The target is large ribosomal subunit protein uL29, from the FCB group.

Target sequence: MKASEIRQRSLSELQELLGDKLSEVAGLRLQMITQHLENPLLIREARRDIARIQTILKEHDLGVHVLPGVSDAGMETPKGT

Starting antibody Fv, numbered sequentially along each chain: VH: EVQLVESGGGLVQPGGSLRLSCAASGFTNYFYGFHWVRQAPGKGLEWVASILPFIRKTYYADSVKGRFTISADTSKNTAYLQMNSLRAEDTAVYYCARGELDEFDDFYMEYWGQGTLVTVSS VL: DIQMTQSPSSLSASVGDRVTITCRASQSILDYLAWYQQKPGKAPKLLIYSASKLQSGVPSRFSGSRSGTDFTLTISSLQPEDFATYYCQQYFGFLLGQYTFGQGTKVEIK

The predicted pose of the binder on its target:
């Protein structure tokens, strides 16, 4: 997944996508330990997507690169501490 | 300088309710989890519930599903555990724990509060 | 569910002894294992994460290792302050709705 495609999504869409990707990696790990994982690159590709999404969410939270969509019309507060 | 402070423990009758709070301070990471872990008197550690606010996910041990609800108010850096339909076996010290997720699969419990006692007794 | 079996349940040792605590997973959990120390009346404290990585501020006499599904916490030279209960914890299953702690190992110092 390209960074430009990720940046086009709203905060809530990226939070959901990240959760889905984390669940995907958990499932692939389970396949790795219980059966022959046919394509081990799937885990690496999912981890790279996770890292890109996390970087973009952090940029949004810091205010460096604010995500579009609901933040323009109905503010989604950054989930920082 | 990071700190977790639990509150809301006390004595309650079976079938009653309590709400625990865990106030976090000094943390700066956007990616984190709050966890509740309990310890019955003289017993080991038991995971209860977790929340990952950054992906809006909650997780529960089977022993508390349907009775306990974990939530977070990220603007206050505070997690909550709503405990309903309390039973004698829920008697424990309840610890709040927090994991900072610099890497996306580091779900261990890096920081702990000092605990709050919940006693469920007639 | 992933079961974590700790052994021994308790032990006594002298200051300066090498102490070894074992935790066995009921299935592969890769390196997704942490070790915690809990002193009486205190909260647990993280010692080791990722099976073998030492948490910042933890003395170097503590070490962790993995062989398959067997995990070991070692204290190379036991000190009086190491009197505590030690717990392992798997976090492989967290995103599948589970954490599992071992039953604990109580270390008594003579």
């Amino acid at each position: 997944m390209k960074a430009s495609e990720i940046r086009q999504r709203s905060l809530s869409e990226l939070q959901e996508l990240l959760g889905d990707k984390l669940s995907e990696v958990a499932g692939l790990r389970l396949q790795m330990i219980t059966q022959h994982l046919e394509n081990p690159l799937l885990i690496r590709e999912a981890r790279r997507d996770i890292a890109r999404i996390q970087t973009i969410l952090k940029e949004h939270d810091l205010g460096v690169h604010v995500l579009p969509g609901v933040s323009d019309a109905g503010m989604e507060t950054p989930k920082g501490t | 300088e990071v700190q977790l402070v639990e509150s809301g423990g006390g004595l309650v009758q079976p079938g009653g309710s309590l709400r625990l709070s865990c106030a976090a301070s000094g943390f700066t990471n956007y990616f984190y989890g709050f966890h509740w872990v309990r310890q019955a008197p003289g017993k080991g550690l038991e995971w209860v519930a977790s929340i990952l606010p950054f992906i809006r996910k909650t997780y529960y041990a089977d022993s508390v599903k349907g009775r306990f609800t974990i939530s977070a108010d990220t603007s206050k850096n505070t997690a909550y555990l709503q405990m309903n339909s309390l039973r004698a076996e829920d008697t424990a010290v309840y610890y709040c724990a927090r994991g900072e997720l610099d890497e996306f699969d580091d779900f261990y419990m890096e920081y702990w509060g000092q605990g709050t006692l919940v006693t469920v007794s007639s | 569910d992933i079961q974590m079996t700790q052994s021994p349940s308790s032990l006594s040792a002298s200051v300066g002894d090498r102490v070894t605590i074992t935790c066995r997973a009921s299935q592969s959990i890769l390196d997704y294992l942490a070790w915690y120390q809990q002193k009486p009346g205190k909260a647990p404290k993280l010692l080791i994460y990722s099976a073998s990585k030492l948490q910042s501020g933890v003395p170097s006499r503590f070490s962790g290792s993995r062989s398959g599904t067997d995990f070991t916490l070692t204290i190379s030279s036991l000190q009086p302050e190491d009197f505590a209960t030690y717990y392992c914890q798997q976090y492989f299953g967290f995103l599948l709705g589970q954490y599992t702690f071992g039953q604990g190992t109580k270390v008594e110092i003579k």

Every structure and effect on binding here is a computed prediction, presumably reasonable but not measured.

## Trial 1: VH N29L and VL L96V

The starting design is our template, the best so far. VH N29 has no steady target contact, while VL L96 rests on target A26. Is the N29L/L96V variant a stronger binder?

No, it is predicted to be far weaker, with no reliable pose. Valine may fall short of A26, or leucine may disturb CDR-H1, but we cannot separate the two.

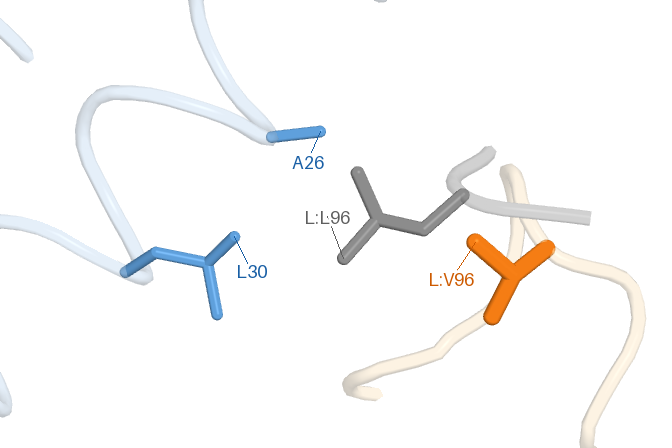
VL L96V near target A26 and L30, with the old side chain gray, the new one orange and target residues blue. These views use one predicted model apiece and draw its polar contacts as dashes; the text follows the consensus of the predictions, so the two can differ.

## Trial 2: VH F104Y

VH F104, in CDR-H3, lies against target R47 and I50. Is adding a hydroxyl with F104Y harmful or helpful?

Neither, the prediction suggests. Tyrosine keeps those contacts, reaches target L22 and V25, and hydrogen-bonds to R47. But the pose shifts and VH D105 loses its salt bridge to R47, so gains and losses may cancel. The template stays.

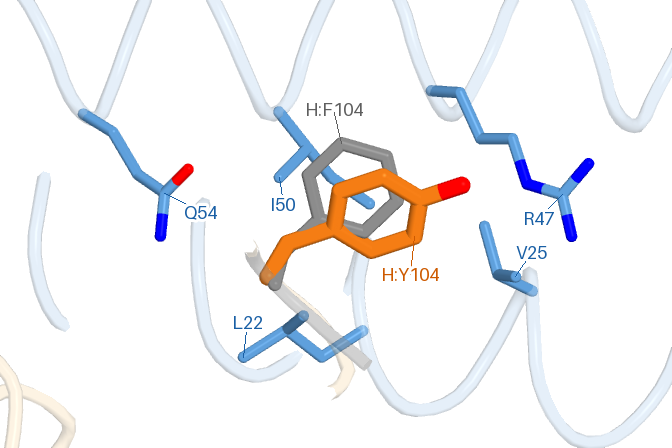
VH F104Y with target L22, V25, R47 and I50.

## Trial 3: VH F54Y

VH F54, in CDR-H2, sits on target L18 and L22. Does F54Y leave binding unchanged?

No, predicted binding goes down. The ring trades those leucines for target Q15 and L57, with a backbone hydrogen bond to Q15, while VH Y30 loses its own bond to Q15. A hydroxyl probably suits the greasy leucine patch poorly.

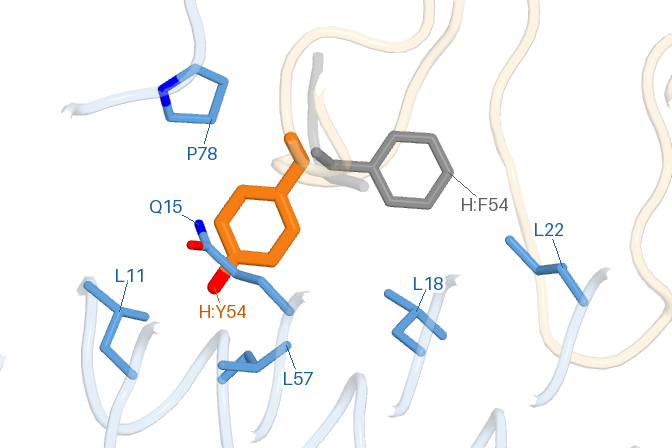
VH F54Y with target Q15, L18, L22 and L57.

## Trial 4: VH I55L

Next door, VH I55 covers target L18, G19 and L22. Would you expect I55L to loosen the binder's hold?

Yes, the modelled hold loosens. Leucine keeps G19 and L22 but loses L18, and the pose shifts. The two side chains are equally large and greasy, so shape seems to matter here.

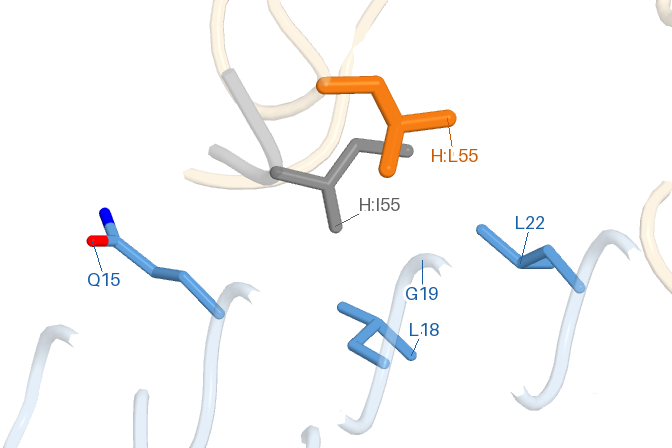
VH I55L with target L18, G19 and L22.

## Trial 5: VH F31P and Y32S

In CDR-H1, VH F31 touches target Q54 and L57, while VH Y32 has no lasting contact. Does the F31P/Y32S variant bind more tightly than the template?

No, far less tightly by prediction, and no dependable pose emerges. Losing both rings may cost packing and loop support, and proline also constrains the backbone.

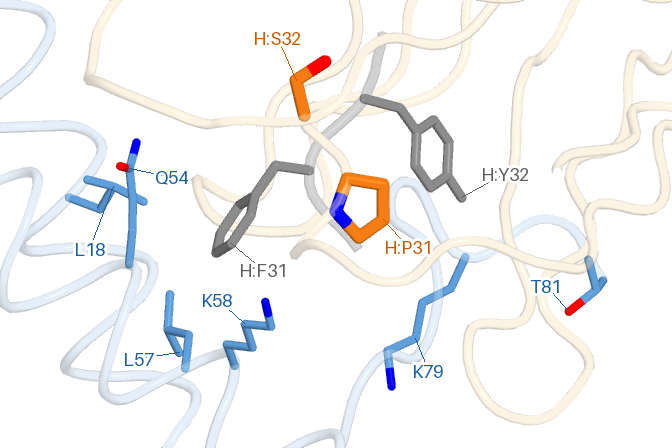
VH F31P and Y32S with target L18, Q54, L57 and K58.

## Trial 6: VH Y30S

VH Y30 hydrogen-bonds to target Q15 and leans on target D61. So if I introduce Y30S, does binding go down?

No, it is predicted to hold steady. In a shifted pose, serine hydrogen-bonds to D61 and VH L101 reaches target L22, perhaps making up for the ring. The template keeps tyrosine.

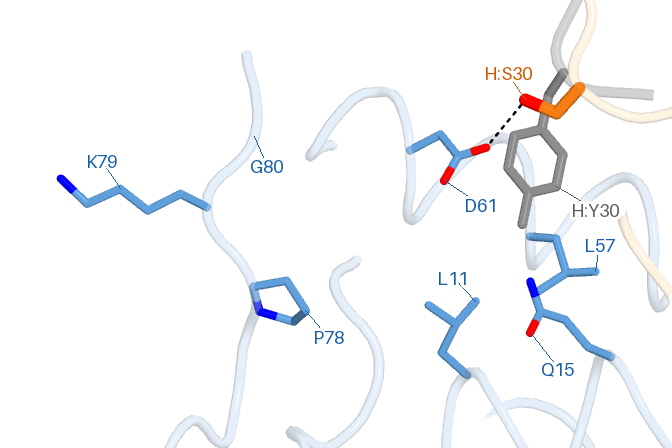
VH Y30S with target Q15, L57 and D61.

## Trial 7: VH Y30F and L101Q

Y30F removes the hydroxyl from VH Y30, the partner of target Q15. L101Q replaces a CDR-H3 leucine that only grazes target Q54. Is this variant a stronger binder?

No, it is predicted to be weaker. VH F30 still touches target D61 but loses the Q15 bond, and Q101 finds no steady partner. The pose shifts, taking VH F54 off target L22. Since serine managed without the Q15 bond, that loss alone seems an incomplete explanation.

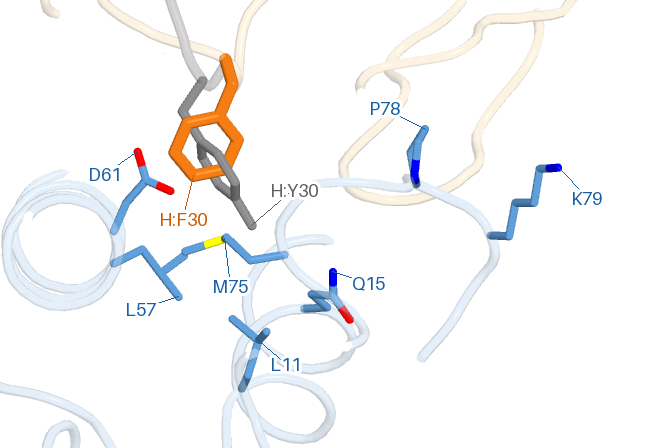
VH Y30F with target Q15, L57 and D61.

## Trial 8: VH D105G

VH D105, in CDR-H3, forms salt bridges with target R29 and R47. Is D105G harmful or helpful?

Harmful, going by the prediction. Glycine merely brushes target L22, and a new backbone hydrogen bond from VH F104 to R29 apparently cannot compensate. The likely cost is removing the salt bridges with no side chain in their place.

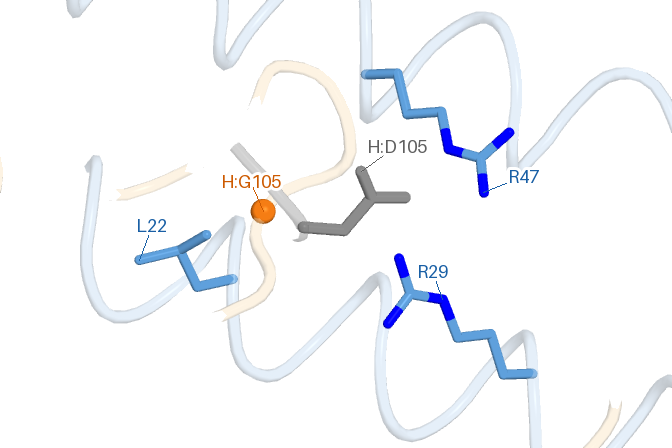
VH D105G with target L22, R29 and R47.

## Trial 9: VH N29L and F54S

VH N29 has no steady partner, and VH F54 covers target L18 and L22. Does N29L with F54S leave binding unchanged?

No, predicted binding falls sharply, and the pose becomes uncertain. Serine is probably too small and polar for the leucines. Yet N29L was also present in trial 1, so either mutation could be responsible.

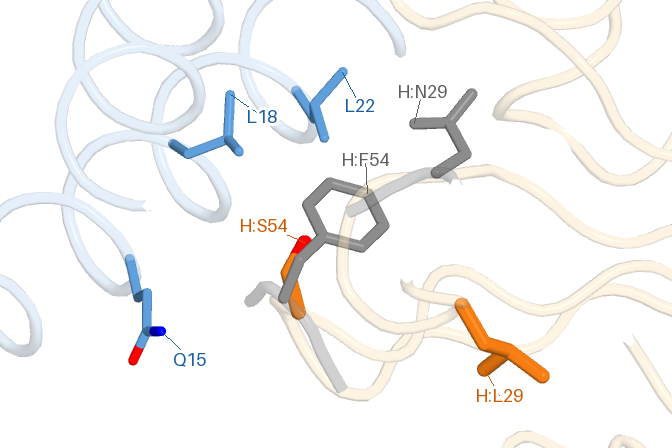
VH F54S and N29L with target Q15, L18 and L22.

## Trial 10: VL Q27F

VL Q27, in CDR-L1, only just reaches target I33. Would you expect Q27F to loosen the hold?

No, the computed hold is about the same. The ring settles on target L30 and I33, but VH F104 leaves target R47 and VL L30 leaves target R29. The added packing may simply offset those losses, and the template stays.

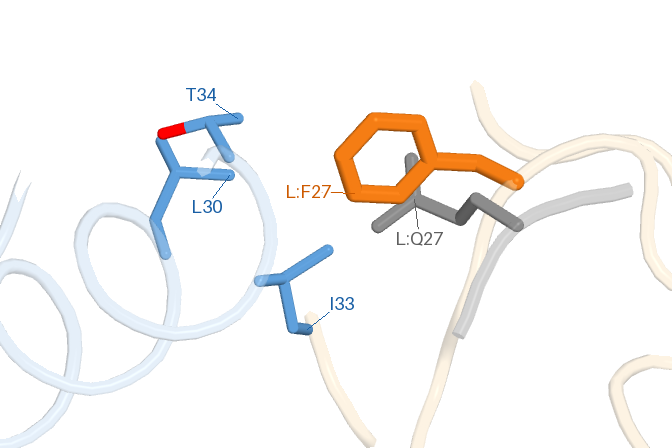
VL Q27F with target L30, I33 and T34.

## Trial 11: VH Y30D and F54W

VH Y30 contacts target Q15 and D61, and VH F54 contacts target L18 and L22. Does the Y30D/F54W variant bind more tightly than the template?

No, much less tightly in the prediction, which finds no convincing pose. Aspartate may repel D61, tryptophan may crowd the leucines, or both.

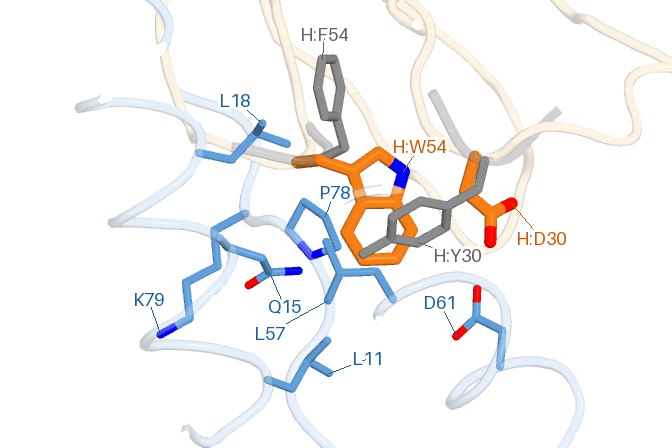
VH Y30D and F54W with target Q15, L18, L57 and D61.

## Trial 12: VH D105Y

We return to VH D105 and its salt bridges with target R29 and R47. If I introduce D105Y, does binding go down?

No, predicted binding goes up, and this becomes the template. Tyrosine lies against target L22, R47 and I50. The pose shifts, and VH F104 leaves R47 and hydrogen-bonds to R29 through its backbone. Glycine also gained that bond, so the likelier benefit is the ring, which covers a hydrophobic surface that neither aspartate nor glycine fills.

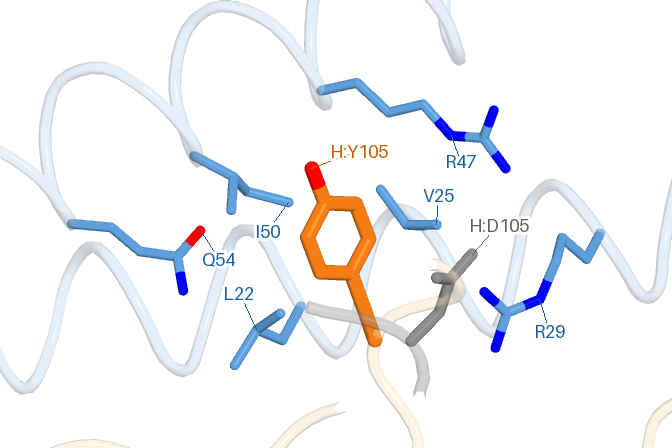
VH D105Y with target L22, R29, R47 and I50.

## Trial 13: VH R56G and Y105D

In the new template, VH R56, in CDR-H2, touches and hydrogen-bonds to target Q15 and S12, the latter at its backbone. VH Y105 covers target L22, R47 and I50. Is the R56G/Y105D variant a stronger binder?

No, it is predicted to be much weaker. Glycine makes no lasting contact, and in a shifted pose aspartate regains only the bridge to target R29. Trial 12 suggests that losing the ring explains part of this, and R56G may add to it.

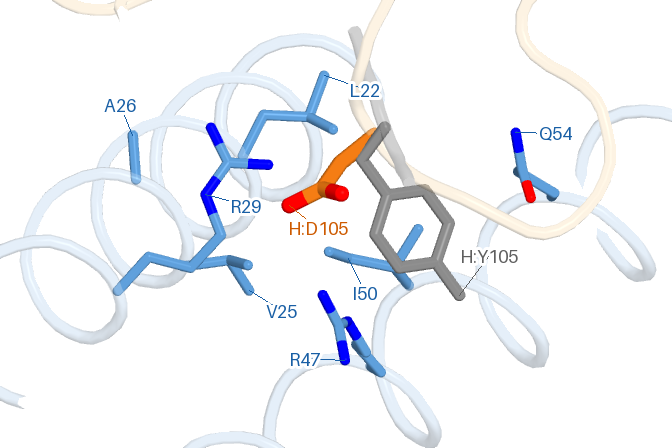
VH Y105D with target L22, R29, R47 and I50.

## Trial 14: VH I55T and K57V

VH I55 now spans target Q15, L18, G19 and L22, while VH K57 has no steady contact. Is I55T with K57V harmful or helpful?

Very harmful, the prediction says. Threonine keeps only L18 and G19, valine finds no partner, and VH Y30 and R56 lose their hydrogen bonds to Q15. Threonine may be too small and polar here, though valine's share is unknown.

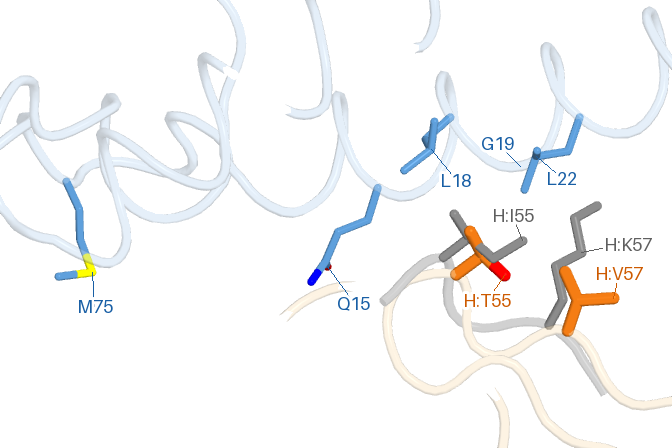
VH I55T and K57V with target Q15, L18, G19 and L22.

## Trial 15: VH R56G and VL F92P

VH R56 holds target S12 and Q15. VL F92, in CDR-L3, nestles against target R29, L30 and I33. Does R56G with F92P leave binding unchanged?

No, predicted binding drops steeply. Neither new residue keeps a steady contact, and VL S28 loses I33. Stripping large side chains from two separate patches probably costs too much, but we cannot apportion the loss.

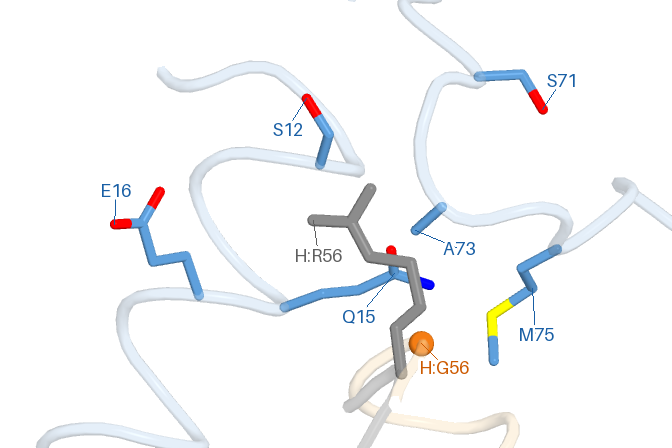
VH R56G with target S12, Q15 and E16.

## Trial 16: VH K57R and F104N

VH K57 still has no regular partner, and VH F104 hydrogen-bonds to target R29 through its backbone. Would you expect K57R with F104N to loosen the hold?

No, the modelled hold tightens, and both mutations enter the template. Arginine forms salt bridges with target E16 and D20 and hydrogen-bonds to the backbone of target E16 and G19. Asparagine keeps the R29 bond, which needs no ring, and VH E103 gains a backbone bond to target R47. Arginine's broad charged tip plausibly suits the acidic patch, although neither mutation is tested alone.

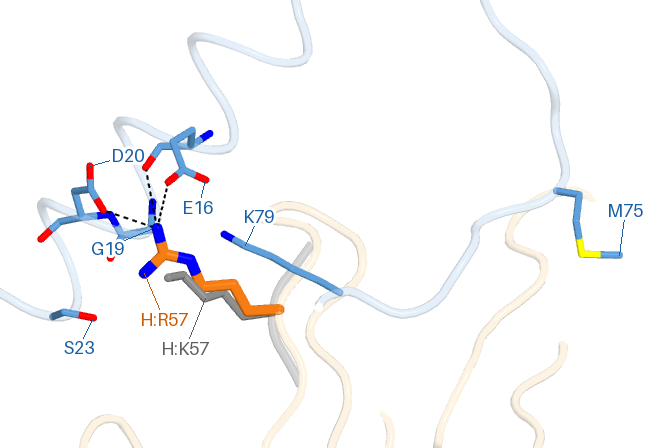
VH K57R with target E16, G19 and D20.

## Trial 17: VH L101K

In this template, VH L101 rests against target L22. Does the L101K variant bind more tightly?

No, far less tightly, as computed. Lysine finds no stable contact, the pose shifts, and VH Y30 and I55 lose their contacts with target Q15. A charge probably fits badly beside L22, and glutamine found no partner from this position either.

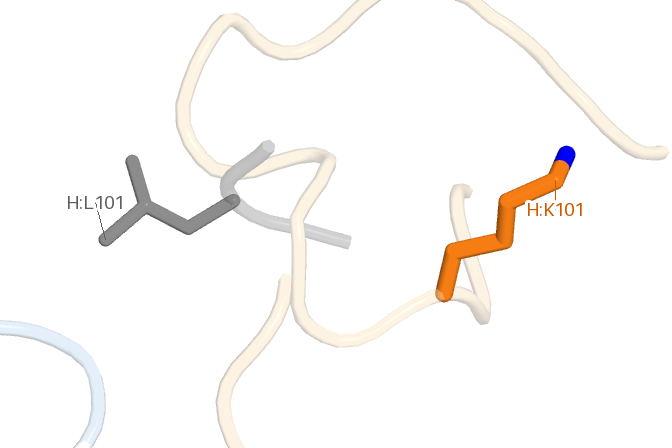
VH L101K, with the old binder laid onto the new pose and no target residue close enough to draw.

## Trial 18: VH F31I and R56P

VH F31 now touches target L18, Q54 and L57, and VH R56 lies against target Q15. So if I introduce F31I and R56P, does binding go down?

Yes, it is predicted to drop. Isoleucine keeps only L18, proline has no steady contact, and the shifted pose pulls VH F54 off target L18 and L22. Shorter reach at VH 31 or a distorted CDR-H2 could each explain this.

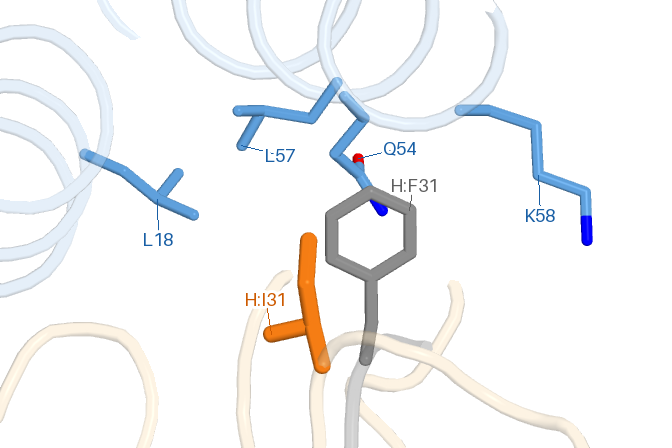
VH F31I with target L18, Q54 and L57.

## What the target wants

The best design comes from trial 16 and carries VH K57R, F104N and D105Y. It is predicted to bind far better than the start, with a confidently modelled interface.

Final sequence: VH: EVQLVESGGGLVQPGGSLRLSCAASGFTNYFYGFHWVRQAPGKGLEWVASILPFIRRTYYADSVKGRFTISADTSKNTAYLQMNSLRAEDTAVYYCARGELDENYDFYMEYWGQGTLVTVSS VL: DIQMTQSPSSLSASVGDRVTITCRASQSILDYLAWYQQKPGKAPKLLIYSASKLQSGVPSRFSGSRSGTDFTLTISSLQPEDFATYYCQQYFGFLLGQYTFGQGTKVEIK

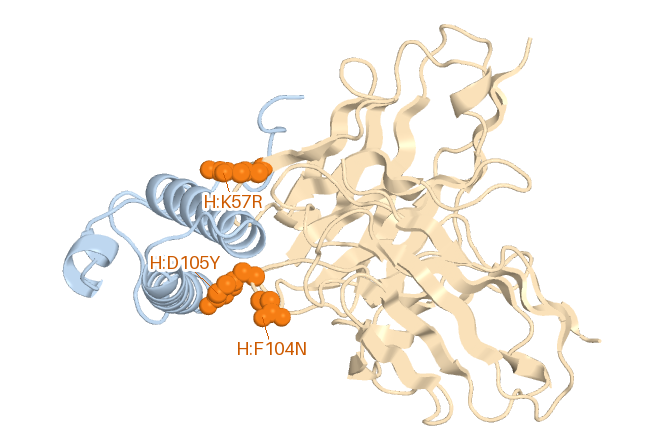
The final complex, with the target pale blue, the binder pale orange and side chains that differ from the start as orange spheres.

The predictions favor well-fitted hydrophobic cover for the target's helical surface around L18, L22, I50 and L57. That means phenylalanine at VH 54, isoleucine at VH 55, leucine at VH 101, tyrosine at VH 105 and probably phenylalanine at VH 31. VL F92, L95 and L96 extend the cover to target A26, L30 and I33, though their individual worth is untested.

Around this core, the favored design places VH R57 against target E16 and D20, VH R56 against Q15, and VH D106 and VL Y32 against R29. VH 30 accepts tyrosine or serine, and VH 104 appears not to need a ring once VH 105 has one.

The predictions argue against a charge at VH 101, glycine at VH 105, and even the mild VH mutations F54Y and I55L. VH N29L and the interface prolines look risky too, but appear only alongside other mutations. A salt bridge need not be preserved at all costs, since at VH 105 a ring is predicted to do better.